# Mutating a nanobody at its interface with a phage-related protein

The starting design is a nanobody modeled against a largely helical phage-related protein from Bacillota, lying across the helices with CDR2, CDR3 and part of its framework. The structures are computed rather than measured, and every verdict on binding is a prediction drawn from the modeled interface.

Target sequence: MNLPEVKEWLRIDGNDEDSTLDMLIGASQDFLRNSTGYEYEESNNLAKMYCLVLITDWYENRELIGEKPSDKIRLTIQSIATQLKYSYGGDD

Starting nanobody: QVQLQESGGGLVQAGGSLRLSCAASGRTSSIILMGWFRQAPGKEREFVAAILIRIALTYDADSVKGRFAISRDNAKNTVYLQMNSLKPEDTAVYYCAALALESSGGLRQLNEYWGQGTQVTVSS

The two are predicted to dock like this:
């Protein structure tokens, strides 16, 4: 997952937020590892979806970066994390 | 607001096929992800497949990979789950879900929406 891909996802033009978006990418991958035990790999589309949802939630609620997802997406994000954990996680 | 309506469930023999549909209505332009979940009796809800609306990315769970395929019809705001080579363990209520990035009062917020579910029963 790279900066241009996240910009396309969020429909962001320009470069003014590049450092914030880079931080969000890193934070999402850290949160993935901490919540599921799975280390991010570009080949795992579910991990990418998980990270993109987290990035979206935090981009809109910047005071919550690195925190658990908002309650309004809780069932969706928890189900994805559970699937990642059972399918791919558990090594750490 | 977004409303989701599933259809296409039913009873089918093992080895058979079904195609589920999920039609989205309401403020559908805000939808960024649609997907399918399932829940068998006594089990937790399982993520089955998803498609991102804004970029070309799909996911199918390992338990259904090669047998199920998610697709969408952008003109109808509808996603489909083609289910082939069905097994008794695929028996569950299948739920459509969507994530929408919605604006209200100048704030943007990511919200999840769920359909009511459609029963799929695979007999041996």
């Amino acid at each position: 997952m790279n900066l241009p891909e996240v910009k396309e996802w969020l429909r962001i033009d320009g470069n003014d937020e590049d450092s914030t978006l880079d931080m969000l990418i890193g934070a999402s991958q850290d949160f993935l590892r901490n919540s599921t035990g799975y280390e991010y790999e570009e080949s795992n589309n579910l991990a990418k979806m998980y990270c993109l949802v987290l990035i979206t939630d935090w981009y809109e609620n910047r005071e919550l970066i690195g925190e658990k997802p908002s309650d309004k997406i809780r069932l969706t994000i928890q189900s994805i994390a559970t699937q990642l954990k059972y399918s791919y996680g558990g090594d750490d | 607001q977004v409303q989701l309506q599933e259809s296409g469930g039913g009873l089918v023999q093992a080895g058979g096929s079904l195609r589920l549909s999920c039609a989205a209505s309401g403020r559908t332009s805000s939808i960024i992800l649609m997907g399918w979940f399932r829940q068998a009796p006594g089990k937790e809800r399982e993520f089955v497949a998803a498609i991102l609306i804004r970029i070309a990315l799909t996911y199918d769970a390992d338990s259904v990979k090669g047998r199920f395929a998610i697709s969408r019809d952008n003109a109808k705001n509808t996603v489909y789950l083609q289910m082939n080579s069905l097994k008794p363990e695929d028996t569950a209520v299948y739920y459509c879900a969507a994530l929408a990035l919605e604006s209200s009062g100048g704030l943007r917020q990511l919200n999840e929406y769920w359909g009511q579910g459609t029963q799929v029963t695979v007999s041996s």

Residues are numbered sequentially along each chain, without an antibody numbering scheme. CDR2 covers the target's Trp9 and Met49, CDR3 reaches its Glu60 and the stretch from Lys72 to Thr76, and the framework rests on its Leu46, Ser79 and Ile80. Every mutation is in the nanobody, and each mutant is made from and compared with the current lead, the best design so far.

## The loops around target Trp9 and Asn61

The first mutation is Arg54Asp in CDR2. Arg54 packs against target Trp9 and hydrogen-bonds to its backbone, but also lies against the target's like-charged Arg11. The mutant scores below the starting design. Asp54 makes no steady contact, and the nanobody adopts a different pose. Arginine's reach and hydrogen bond probably outweigh any repulsion.

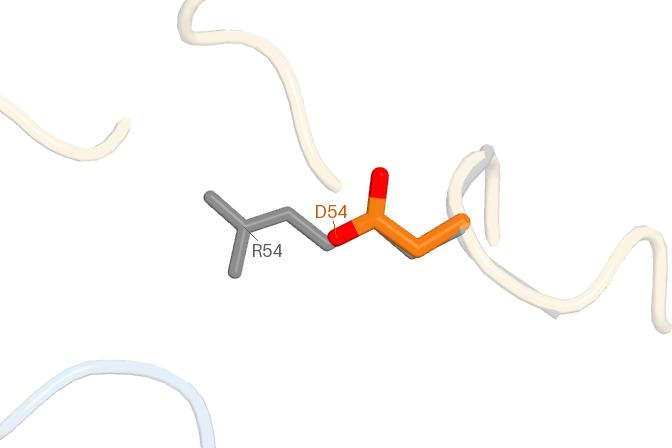
Arg54Asp, with the old binder laid onto the new pose, the old side chain gray and the new one orange; target residues, blue in close-ups, are too distant to appear. Each close-up shows one of several predicted models, with close polar atoms joined by dashes; the text goes by what most predictions agree on, which may be fewer bonds.

Leu107Lys changes a CDR3 residue with no steady target contact. This mutant ranks higher and becomes the current lead. Lys107 hydrogen-bonds to target Asn61, suggesting that a long polar side chain suits this edge of the site.

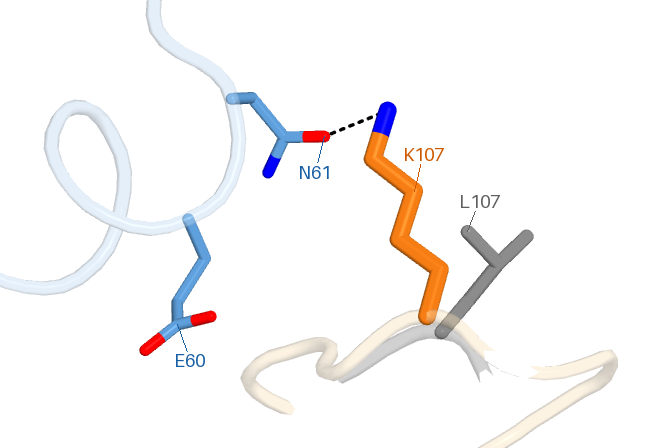
Leu107Lys beside target Glu60 and Asn61.

Arg54Ile and Tyr59Gln together replace the arginine on target Trp9 and a tyrosine lying on target Leu46 and Met49. The pair scores far below the lead. Ile54 still touches Trp9 but cannot make the side-chain hydrogen bond. Gln59 keeps the tyrosine's packing partners, adds target Asn45 and bonds to the Leu46 backbone. Elsewhere, the nanobody's Phe47 loses target Ile80 and its Ile55 loses Trp9. Either mutation could be responsible.

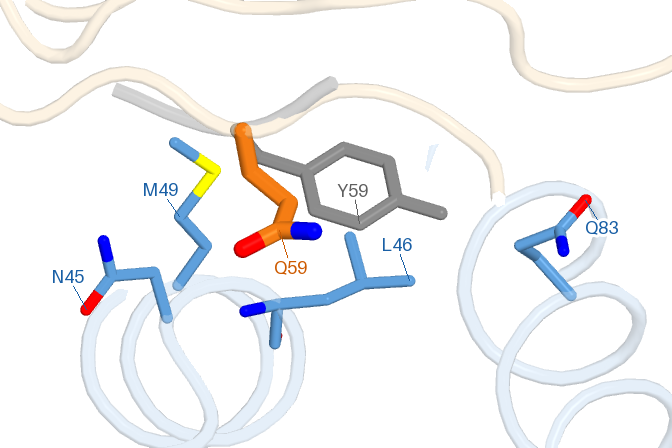
Tyr59Gln among target Asn45, Leu46, Met49 and Gln83.

Arg54Ala removes the same arginine, while the accompanying Leu110Arg alters a CDR3 leucine seated on target Thr56 and Ile73. The mutant ranks far lower, and the model cannot place it reliably. Losing a hydrogen bond and pushing charge into a nonpolar contact are both plausible causes.

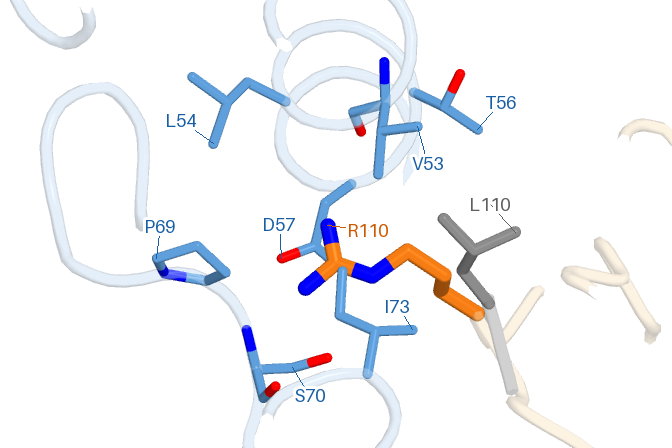
Leu110Arg laid onto the earlier pose, near target Thr56, Asp57 and Ile73.

In CDR1, Ile32Leu reshapes a side chain that touches target Trp9. It scores above the current lead and is carried forward. Leu32 has the same partner, so the contacts do not explain the gain, though moving the branch point may improve the fit against the ring.

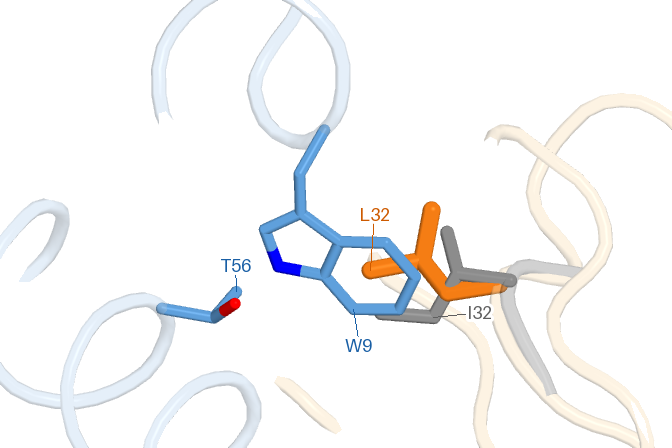
Ile32Leu with target Trp9 and Thr56.

## The helical face and the segment from target Lys72 to Thr76

The next mutant combines Ala50Ile and Glu112Lys. Ala50 sits on target Met49. Glu112 pairs backbone to backbone with target Lys72, packs along Lys72, Ile73 and Leu75, and hydrogen-bonds to the Leu75 and Thr76 backbone and the Thr76 side chain. The result falls far below the lead, with no dependable pose. Isoleucine may crowd Met49, or lysine may be a poor partner for the groups that bond to glutamate; the two effects cannot be separated.

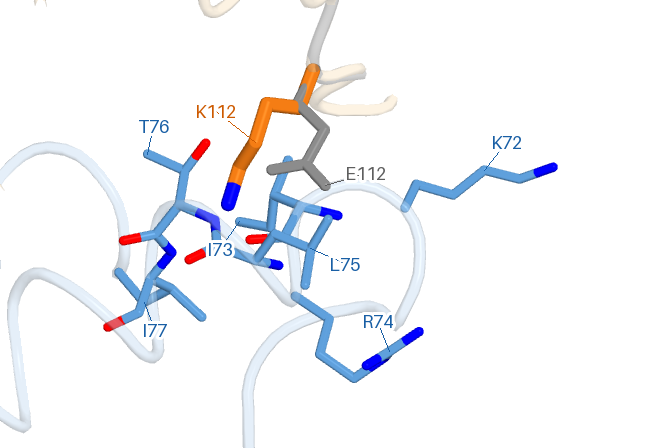
Glu112Lys laid onto the earlier pose, beside target Lys72 through Ile77.

Tyr59Ala with Glu112Thr shortens that glutamate and the tyrosine, which in this lead touches target Leu46 and Met49 and bonds to Gln83. The mutant ranks about level, and the lead stands. Thr112 makes only a hydrogen bond to the Lys72 backbone, while Ala59 touches target Asn45, Leu46 and Met49. The nanobody's Leu33 and Phe47 pick up Met49, and Phe47 bonds through its backbone to target Ser79, although Leu57, Leu99 and Gln109 each lose a contact. This rearrangement may offset the losses.

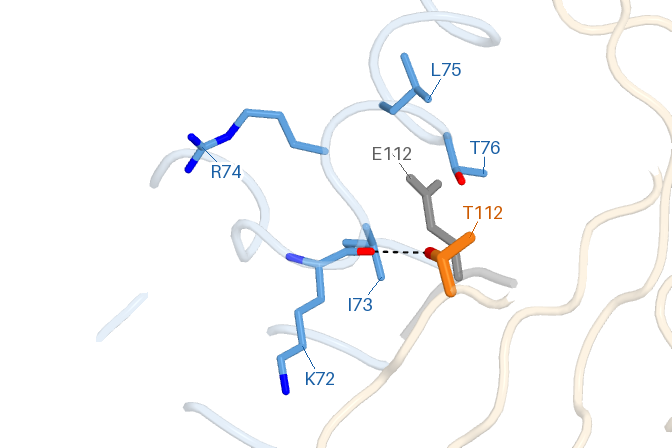
Glu112Thr beside target Lys72 through Thr76.

Leu99Ile alters a CDR3 residue nestled among target Val53, Ile73 and Thr76. The ranking is essentially unchanged, so leucine stays. Ile99 gives up Ile73 as the nanobody's Leu110 gains target Asp57. The site seems to tolerate a different shape of the same size.

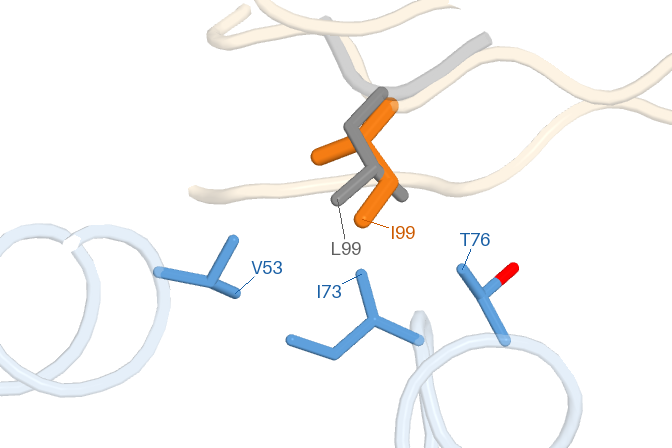
Leu99Ile among target Val53, Ile73 and Thr76.

## CDR3 near target Glu60

Arg108Phe replaces an arginine that packs against target Glu60 and forms a salt bridge with it. The mutant scores below the lead. Phe108 preserves the packing but cannot pair with the charge, which probably costs more than is recovered by a new bond from the nanobody's Glu112 to the target's Arg74 backbone.

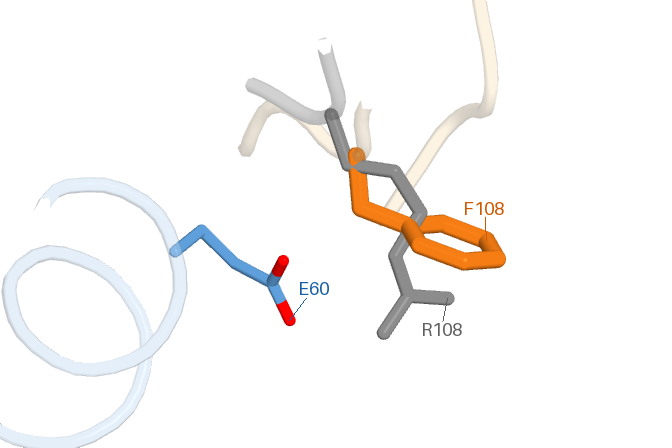
Arg108Phe facing target Glu60.

Glu102Asp and Ser104Tyr change two CDR3 residues that have no lasting contact with the target. Together they rank higher, and both enter the lead. Neither new side chain makes a steady contact either. An effect on loop shape is possible, but the gain remains unexplained.

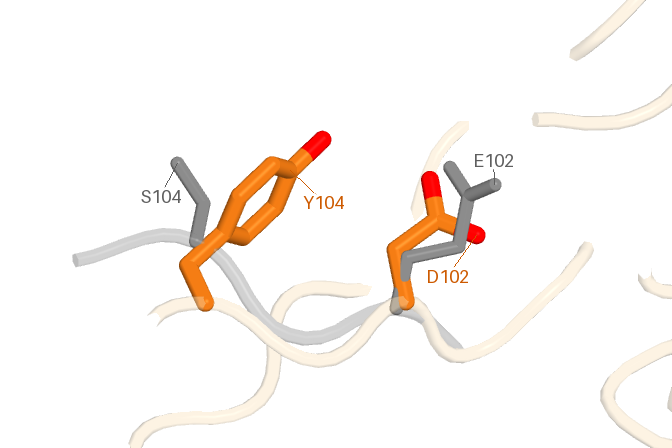
Glu102Asp and Ser104Tyr, with no target residue near enough to draw.

Leu101Phe enlarges a residue that, in the current lead, touches target Glu60. This mutant scores far lower. Phe101 contacts both Glu60 and target Thr56, so lost contacts are not the explanation. The rigid ring may simply fit less well.

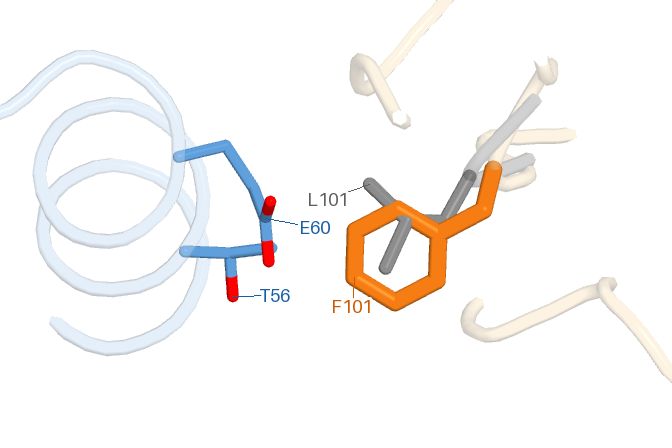
Leu101Phe against target Thr56 and Glu60.

## CDR2, CDR3 and the framework contacts

Ile53Leu and Thr58Ser both lie in CDR2, where Ile53 has no steady partner and the Thr58 backbone bonds to target Asn45. The double mutant ranks above the lead and replaces it. Leu53 remains out of contact, and Ser58 keeps the bond. However, the nanobody's Phe47 now reaches target Ser79 and Gln83, and its Tyr59 reaches Asn45. One or both mutations may let this face settle closer.

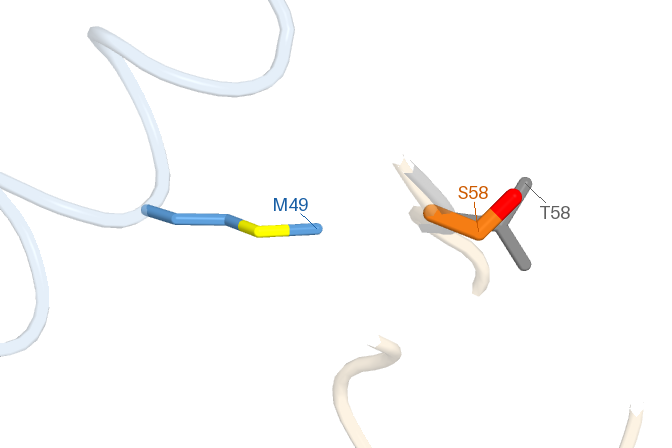
Thr58Ser near target Met49.

Arg54Lys keeps the positive charge of the residue that bonds to target Trp9 and lies against Arg11. It ranks lower. Lys54 packs on Trp9 but loses the hydrogen bond and the Arg11 contact, suggesting that the flat guanidinium group supplies something charge alone does not.

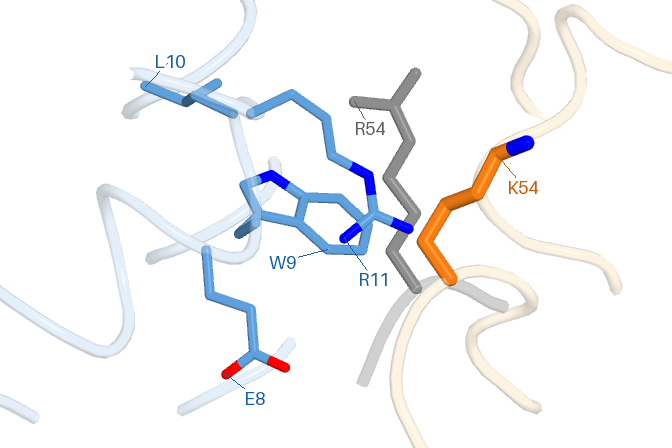
Arg54Lys beside target Glu8, Trp9, Leu10 and Arg11.

Leu99Phe puts a ring where leucine meets target Val53, Ile73 and Thr76. The mutant lands far below the lead. Phe99 keeps those partners, but the nanobody's Phe47 loses target Ser79 and Ile80, and its Glu112 no longer packs on Leu75. Since isoleucine is tolerated here, the likely problem is bulk that props the surfaces apart.

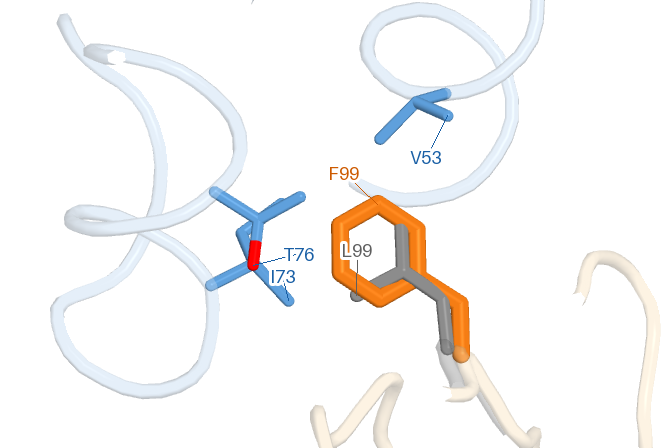
Leu99Phe among target Val53, Ile73 and Thr76.

Leu110Phe makes the same substitution at the leucine on target Thr56 and Ile73. It also scores far lower. Phe110 adds target Asp57 and Lys72, but the framework's Phe37 loses target Thr76, and Phe47 loses Ser79 and Ile80. The added local contact appears to come at the expense of the broader fit.

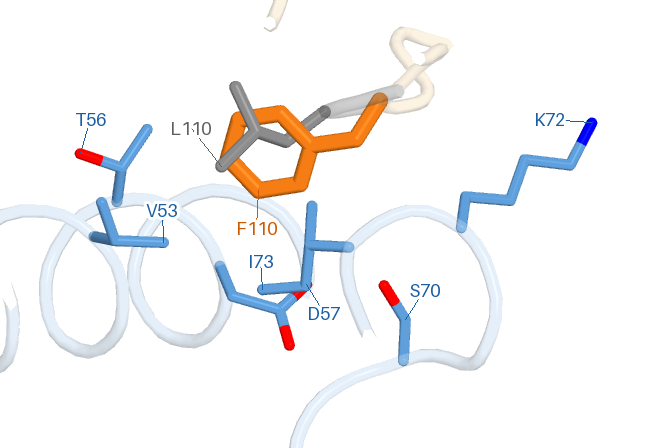
Leu110Phe near target Thr56, Asp57, Lys72 and Ile73.

Arg54Tyr exchanges the arginine at target Trp9 and Arg11 for an uncharged aromatic residue. The mutant ranks below the lead. Tyr54 packs against Arg11 but leaves Trp9. As with the other replacements here, the missing backbone hydrogen bond is a likely contributor.

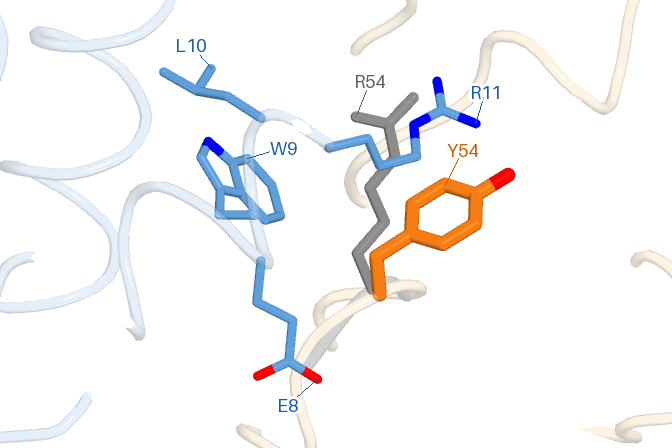
Arg54Tyr beside target Glu8, Trp9, Leu10 and Arg11.

Ser58Thr and Lys107Leu restore two starting residues. In the lead, the Ser58 backbone bonds to target Asn45, and Lys107 only grazes target Glu60 and Asn61. The mutant scores lower. Thr58 keeps the bond and Leu107 has no steady partner, while the Phe47 and Tyr59 contacts that arrived with Ser58 disappear. This hints that serine helps seat that face, although losing the lysine may also account for the drop.

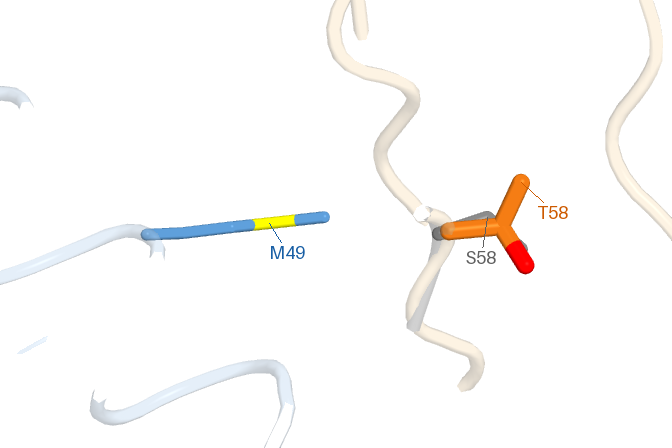
Ser58Thr near target Met49.

## What the target asks of a binder

The best design carries Ile32Leu, Ile53Leu, Thr58Ser, Glu102Asp, Ser104Tyr and Leu107Lys. It ranks far higher than the start, and its interface is predicted with confidence.

Final nanobody: QVQLQESGGGLVQAGGSLRLSCAASGRTSSILLMGWFRQAPGKEREFVAAILLRIALSYDADSVKGRFAISRDNAKNTVYLQMNSLKPEDTAVYYCAALALDSYGGKRQLNEYWGQGTQVTVSS

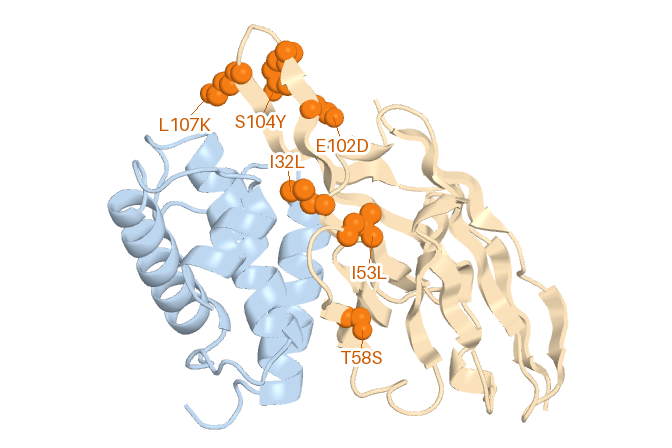
The final complex, with the target pale blue, the nanobody pale orange and side chains that differ from the start as orange spheres.

The predictions favor a close-fitting nonpolar center. Nanobody positions 99, 101 and 110 suit leucine-sized side chains against target Val53, Thr56 and Ile73, and leucine is preferred at 32 beside target Trp9. The nanobody's Ala50, Leu52 and Leu57 cover target Met49, while its Phe37 and Phe47 rest on the helix bearing Thr76 and Ile80.

Around this center, the models favor Arg54 for the target's Trp9 backbone, Arg108 for its Glu60, and lysine at 107 near its Asn61. Serine at 58 has tentative support. Tyr59 and Glu112 are well connected, yet can be shortened together at little predicted cost.

The predictions argue against phenylalanine at 99, 101 or 110, against giving up the Glu60 salt bridge, and against replacing Arg54 merely because a like charge lies nearby. Positive charges at 110 and 112 are also suspect, though each appears only alongside another mutation.